# Minibinder substitutions against ribosomal protein eS1

The target is small ribosomal subunit protein eS1 from Pyrobaculum calidifontis.

Target sequence: MAEKQKAVAAQEKVAISKRDPWALKKWFSVYAPPYLGGVFLAEVPAAEAQKLVKRTLEVTLYDITKDISHLPIKLRFQIHRVDGLNASTRFKGLELTRDYLRSLIRRGTSKIMAITDVKTKDGWVMRVAVLGVTTHRVGTAQKSAIRKRFIEVVTKKAAEADIGQFLKEVLEGTLAADLFIAGKKIAPMRKVEVAKIKVLRYPPEEERVAVKEVAAEAAASS

Starting binder: NELRRLYREFKRALERARSREEVIRITLRYLYRLRREAEKLGDEGSPEYRLYKRIMKEMGEAYEEGMRERAQ

Predicted structure:
């Protein structure tokens, strides 16, 4: 069934191209950045490669790993390079779903939100939001101490890593575990999560936008 | 067994979902609850932890089916 449907769809695309190839929308394969494994994210249609540049995609980590425990993790990517029918992205951000974050907060607990800008060893500047939830209400001094400690840990972890290493620690939960241990030294913690990451500035190589057309497309038009 | 009870409850709630948004919301709610129960388990080699891992895999399959059934 699926094999026959794929064959029919492929044949229809070829027939359409032969009759009016420049009117046909092209299907581009969009890939994650190499520091996140370079995996296929989606296929998107566009009339030309230039229209894809700076377009963003949002996927769940579940869409990539097929591990349901990754469903609350949303990743945002931005297309910055197109080579033929292949589009490459750069990491733009990470966010846990609002429903999941809300589920962590209970009556009789204290919420700590630590937000800081960090810089990785290879030049990425990112805003990182850390959510901590205590097991019981704590005083303002304890909340401030926990927030300060979270900022110290995240800043140090980022400064010691390139982007791939930092994101791996976020996605594998290692950073959250280190933050939990750090907060626990000040007050009993129920949960700590890296709630959001937003890229503020890219290193020069990652900032670069490029489009490279397929040479075969030019030959086919002759 | 609390893991099994939560999974059965998840499955019943998923059957009542009317939209893909509800499937996602229900799955996230029970994912959190199951993680809380799993955190009480100390040994990743234990039968209880192996049950948790199997339940996670089955949740993924149920999620996919629930999303597929409500695609159109």
């Amino acid at each position: 069934m699926a094999e026959k449907q794929k064959a029919v769809a492929a044949q229809e695309k070829v027939a359409i191209s032969k009759r009016d190839p420049w009117a046909l929308k092209k299907w581009f394969s969009v890939y994650a950045p190499p520091y996140l494994g370079g995996v296929f994210l989606a296929e998107v249609p566009a009339a030309e490669a230039q229209k894809l540049v700076k377009r963003t995609l949002e996927v769940t980590l579940y869409d990539i790993t097929k591990d349901i425990s990754h469903l609350p993790i949303k990743l945002r990517f931005q297309i910055h390079r197109v080579d033929g029918l292949n589009a490459s992205t750069r990491f733009k951000g990470l966010e846990l779903t609002r429903d999941y974050l809300r589920s962590l907060i209970r009556r009789g607990t204290s919420k700590i939100m630590a937000i800081t800008d960090v810089k990785t060893k290879d030049g990425w500047v990112m805003r990182v939001a850390v959510l901590g939830v205590t097991t019981h209400r704590v005083g303002t001094a304890q909340k401030s101490a926990i927030r300060k400690r979270f900022i110290e840990v995240v800043t140090k972890k980022a400064a010691e890593a390139d982007i791939g290493q930092f994101l791996k620690e976020v996605l594998e939960g290692t950073l959250a575990a280190d933050l939990f241990i750090a907060g626990k030294k000040i007050a009993p913690m129920r949960k700590v999560e890296v709630a959001k990451i937003k890229v503020l500035r890219y290193p020069p190589e990652e900032e670069r936008v490029a489009v490279k057309e397929v040479a075969a497309e030019a030959a086919a038009s002759s | 067994n609390e893991l099994r009870r939560l999974y059965r409850e998840f499955k019943r709630a998923l059957e009542r979902a009317r939209s893909r948004e509800e499937v996602i919301r229900i799955t996230l709610r029970y994912l959190y609850r199951l993680r809380r129960e799993a955190e009480k388990l100390g040994d990743e080699g234990s039968p209880e932890y192996r049950l948790y891992k199997r339940i996670m895999k089955e949740m993924g399959e149920a999620y996919e089916e629930g999303m597929r059934e409500r695609a159109q």

All structures and outcomes here are computed predictions, unverified by measurement.

## G60V+E64F

How would you describe the impact of G60V+E64F on binding?

Result: Strongly negative, the prediction suggests. In the starting binder, Glu64 hydrogen-bonds to target Tyr62 and forms a salt bridge with target Lys66, while Gly60 grazes target Tyr62 and Ile68. The candidate cannot be placed reliably. Phenylalanine cannot make those polar bonds and valine may crowd the site, so either could be responsible.

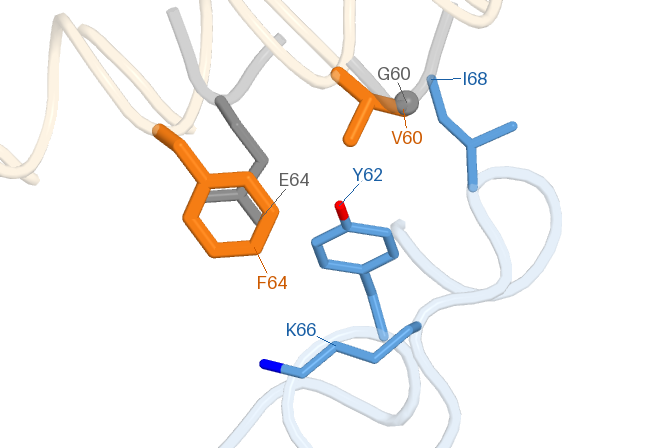
G60V+E64F, with old side chains in gray, new ones in orange, and target Tyr62, Lys66 and Ile68 in blue. Each close-up shows one of several predicted models, with close polar atoms joined by dashes; the text counts only contacts that most of the models share.

## L28K+M56Q+E64D

Which binds more tightly, L28K+M56Q+E64D or the starting design?

Result: The candidate is predicted to, and becomes the running best. Binder Leu28 lies against target Leu71, Pro72 and Thr97; lysine keeps the Leu71 contact and adds a salt bridge to target Asp99. Its long stem and charged tip plausibly suit a greasy patch beside an acid. Binder Gln56 still meets target Ile68, and Asp64 keeps the hydrogen bond to target Tyr62 but loses the bridge to Lys66. No substitution can be credited alone.

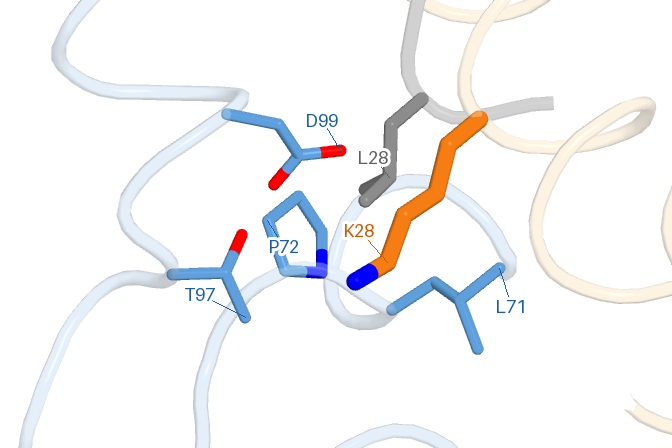
L28K with target Leu71, Pro72, Thr97 and Asp99.

## L31V+Y63I+D64F

What is your verdict on L31V+Y63I+D64F: a help, a hindrance, or neither?

Result: A large predicted hindrance. Binder Leu31 and Tyr63 normally flank target Ile68, with Tyr63 also reaching target Tyr62 and Leu71. No dependable complex emerges with the substitutions. Smaller, branched side chains may leave gaps, and Phe64 cannot supply the aspartate's hydrogen bond.

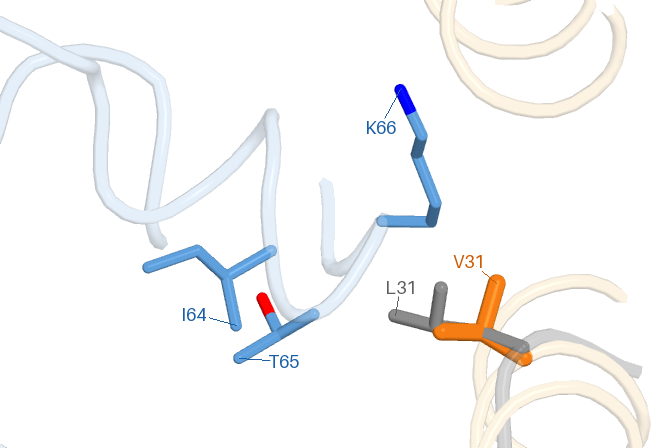
L31V with target Ile64, Thr65 and Lys66, the old binder overlaid on the new pose.

## G60A

What impact does G60A have on binding?

Result: A positive one, as modelled, and it is carried forward. Binder position 60, in helix 3, keeps its backbone hydrogen bond to target Tyr62 and now nestles against both Tyr62 and Ile68. The added methyl group probably fills a small hollow, and alanine also favors a helix more than glycine does.

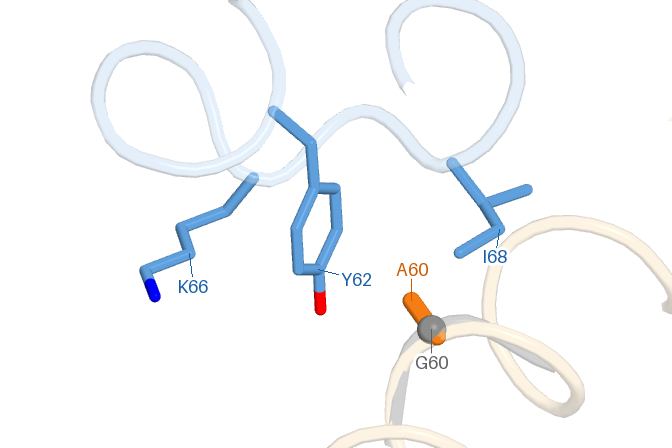
G60A with target Tyr62, Lys66 and Ile68.

## E39D

Compare E39D with the running best: which binds more tightly?

Result: The running best is expected to. Binder Glu39 only brushes target Lys191, and the shorter aspartate makes no lasting contact. Along helix 2, Tyr32 and Arg35 lose their hydrogen bonds to target Asp99 and Tyr100, respectively. The charge is unchanged, so reach or helix stability may matter here.

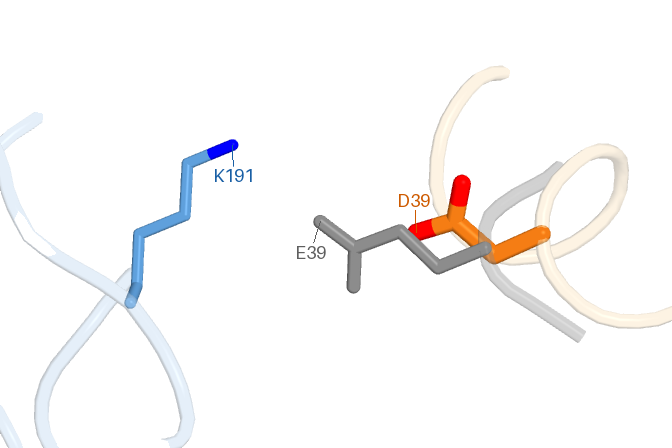
E39D with target Lys191.

## Y32R+E39Q+D64L

Is Y32R+E39Q+D64L a help, a hindrance, or neither?

Result: A major hindrance in the prediction, leaving the binder's placement uncertain. In the running best, Tyr32 rests against target Pro72, Asp99, Tyr100 and Ser103, and hydrogen-bonds to Asp99. Losing that ring along with the acids at binder positions 39 and 64 may loosen both contacting helices.

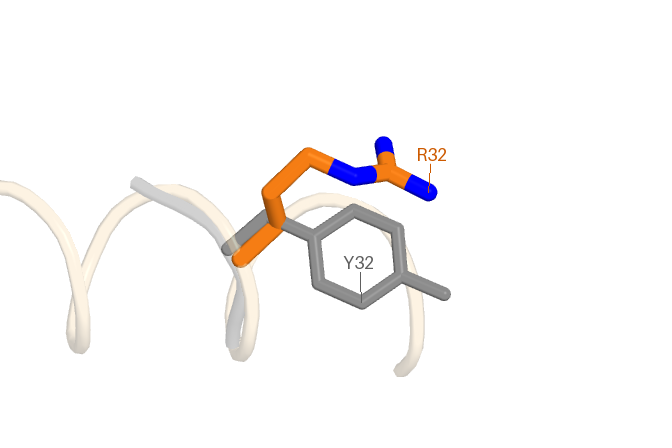
Y32R, with the old binder overlaid on the new pose.

## K28L+E48V+G66R

How does K28L+E48V+G66R affect binding?

Result: Very negatively, by prediction. Binder Leu28 touches target Leu71, Pro72 and Thr97 but cannot pair with Asp99. Binder Tyr32 also loses its hydrogen bond to that acid, and a new bridge from binder Arg25 apparently fails to compensate. Binder positions 48 and 66 stay off the target, though they could affect the fold.

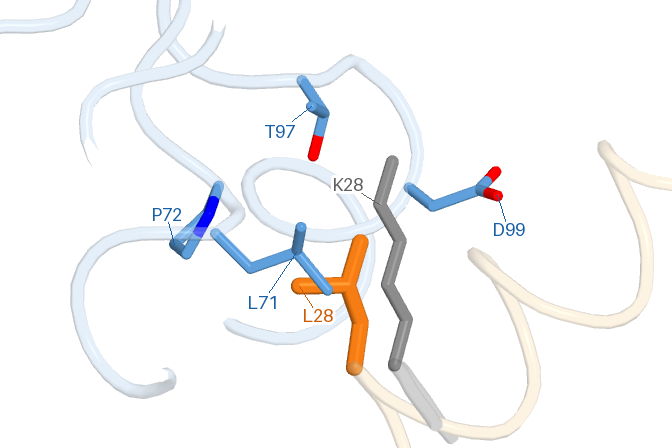
K28L with target Leu71, Pro72, Thr97 and Asp99.

## Y32K+R35M

Which holds the target more tightly, Y32K+R35M or the running best?

Result: The running best, by a wide computed margin. The candidate finds no convincing bound arrangement. It gives up the broad ring of binder Tyr32 and the hydrogen bond from binder Arg35 to target Tyr100. Flexible lysine is probably a poor stand-in for the ring, though methionine may share the blame.

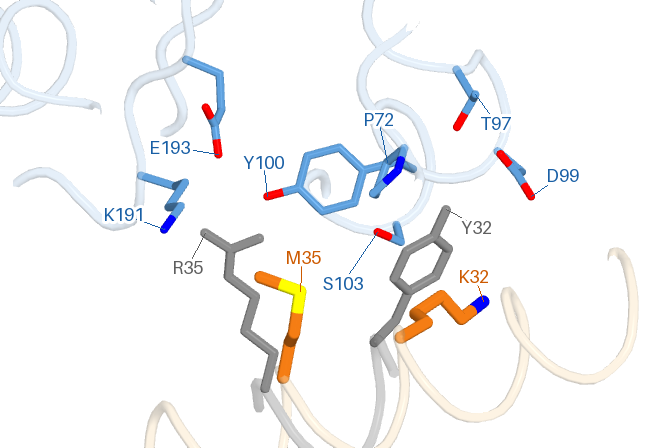
Y32K+R35M with target residues including Pro72, Asp99, Tyr100 and Ser103.

## T27W+D64W

Could you give your verdict on T27W+D64W?

Result: A severe hindrance is predicted, with no trustworthy placement. Binder Thr27 ordinarily fits against target Ile68 and Leu71, and binder Asp64 bonds to target Tyr62. Tryptophan may be too large for either site.

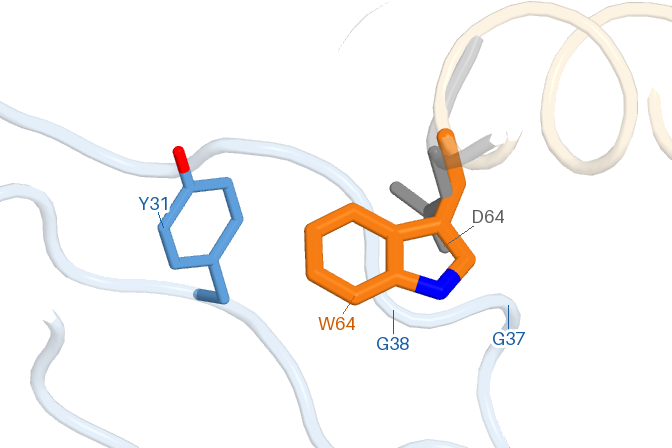
D64W with target Tyr31, Gly37 and Gly38, the old binder overlaid on the new pose.

## K28L+L41F+A60S

How would you describe the effect of K28L+L41F+A60S?

Result: Negative, as computed. Binder positions 28 and 32 again lose their bonds to target Asp99. Binder Ser60 adds a hydrogen bond to target Tyr62 but lets go of Ile68, while binder Phe41 makes no stable contact. The new polar contacts seem not to repay the losses.

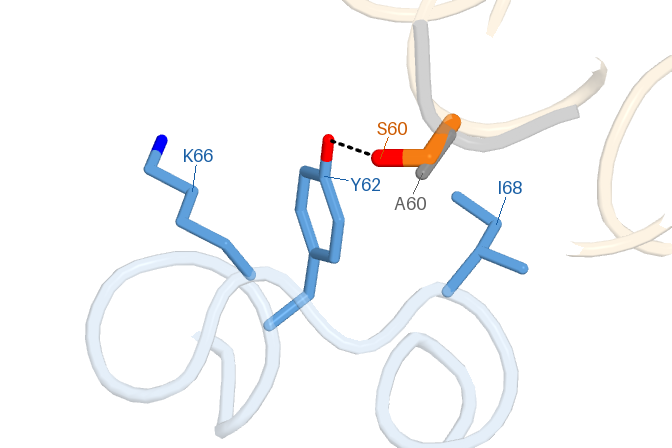
A60S with target Tyr62, Lys66 and Ile68.

## R4E+R35Q

Compare R4E+R35Q with the running best: which binds more tightly?

Result: The candidate is predicted to, and takes over as the running best. Binder Gln35 gives up arginine's hydrogen bond to target Tyr100 and only skims Ser69 and Tyr100, but binder Glu39 gains a salt bridge to target Arg190. Glu4, in the binder's helix 1, stays off the interface. Both substitutions reduce positive charge, which may ease the approach to target Arg190 and Lys191.

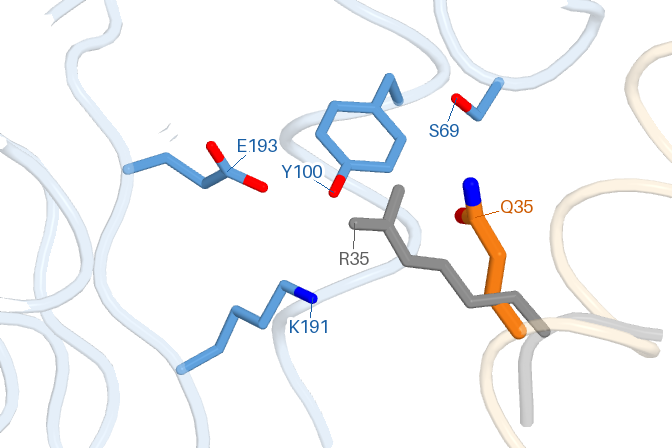
R35Q with target Ser69, Tyr100, Lys191 and Glu193.

## N1S+K11L+Q56M

Does N1S+K11L+Q56M help, hinder, or do neither?

Result: Neither, really, in the prediction, so the running best stays. Binder positions 1 and 11 do not engage the target, and methionine at 56 meets target Ile68 as glutamine does. Binder Ala60 loses its contact with that isoleucine, without an evident net cost.

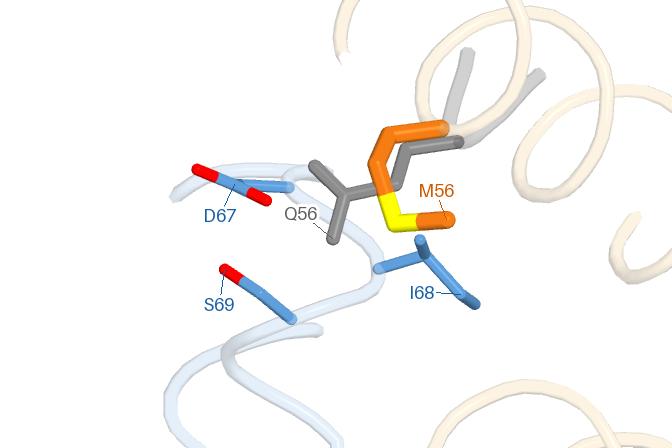
Q56M with target Asp67, Ile68 and Ser69.

## K28L+A60G

What is the impact of K28L+A60G on binding?

Result: Strongly negative, as modelled. Binder positions 28 and 32 lose their bonds to target Asp99, and Gly60 retains only the backbone hydrogen bond to target Tyr62. Both reversions probably contribute: alanine helps on its own, and every candidate restoring Leu28 fares worse.

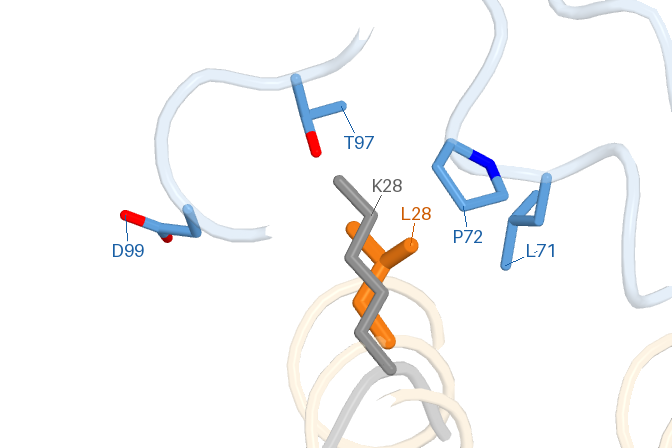
K28L with target Leu71, Pro72, Thr97 and Asp99.

## Q35K+K53R+E69R

Which binds more tightly, Q35K+K53R+E69R or the running best?

Result: The running best, by a large predicted margin. Binder Arg53 gains a salt bridge to target Asp67, but binder Lys35 hardly reaches the target and Arg69 stays clear. The bridge from binder Glu39 to target Arg190 disappears, and binder Tyr32 and Ala60 lose some packing. Added positive charge may be unwelcome near the target's basic residues.

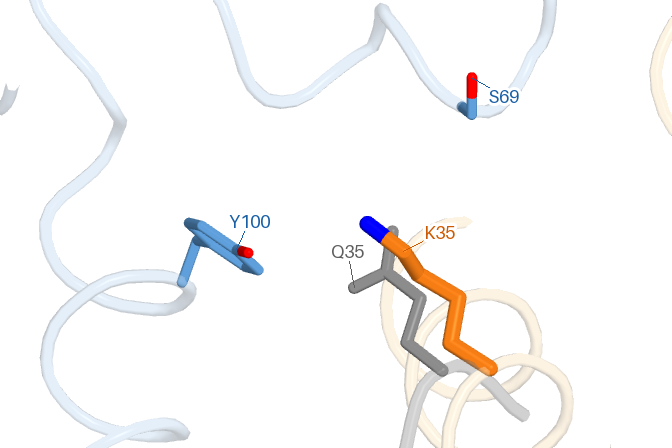
Q35K with target Ser69 and Tyr100.

## What does this target want from a binder?

The best design carries R4E+L28K+R35Q+M56Q+G60A+E64D. It is predicted to bind far better than the start, with a confidently modelled interface.

Final binder: NELERLYREFKRALERARSREEVIRITKRYLYRLQREAEKLGDEGSPEYRLYKRIQKEMAEAYDEGMRERAQ

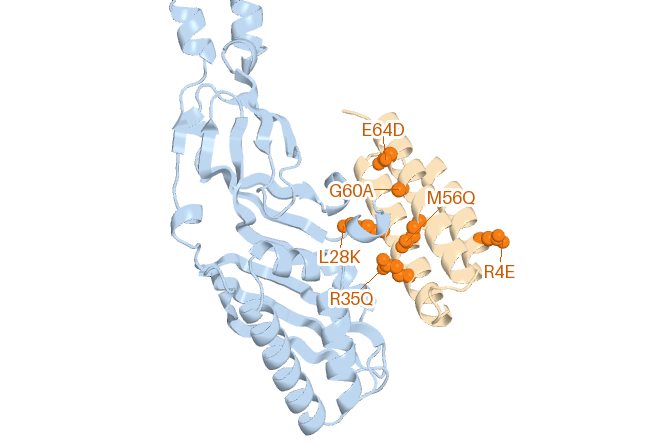
The final complex, with the target pale blue, the binder pale orange and substituted side chains as orange spheres.

The predictions favor covering target Ile68 and Leu71 with binder Thr27, Leu31, Met59 and Tyr63, joined by glutamine or methionine at 56. On helix 2, they favor Lys28 and aromatic Tyr32 engaging target Asp99, neutral glutamine at 35, and a glutamate at 39 reaching target Arg190. On helix 3, they favor alanine at 60 and an acid at 64, both meeting target Tyr62.

They disfavor shortening binder Glu39, returning to Leu28 or Gly60, replacing Tyr32 with a basic residue, putting bulky hydrophobics at 64, and adding positive charge around 35. Only G60A and E39D are tested alone, so the other preferences are inferred from combinations and modelled contacts.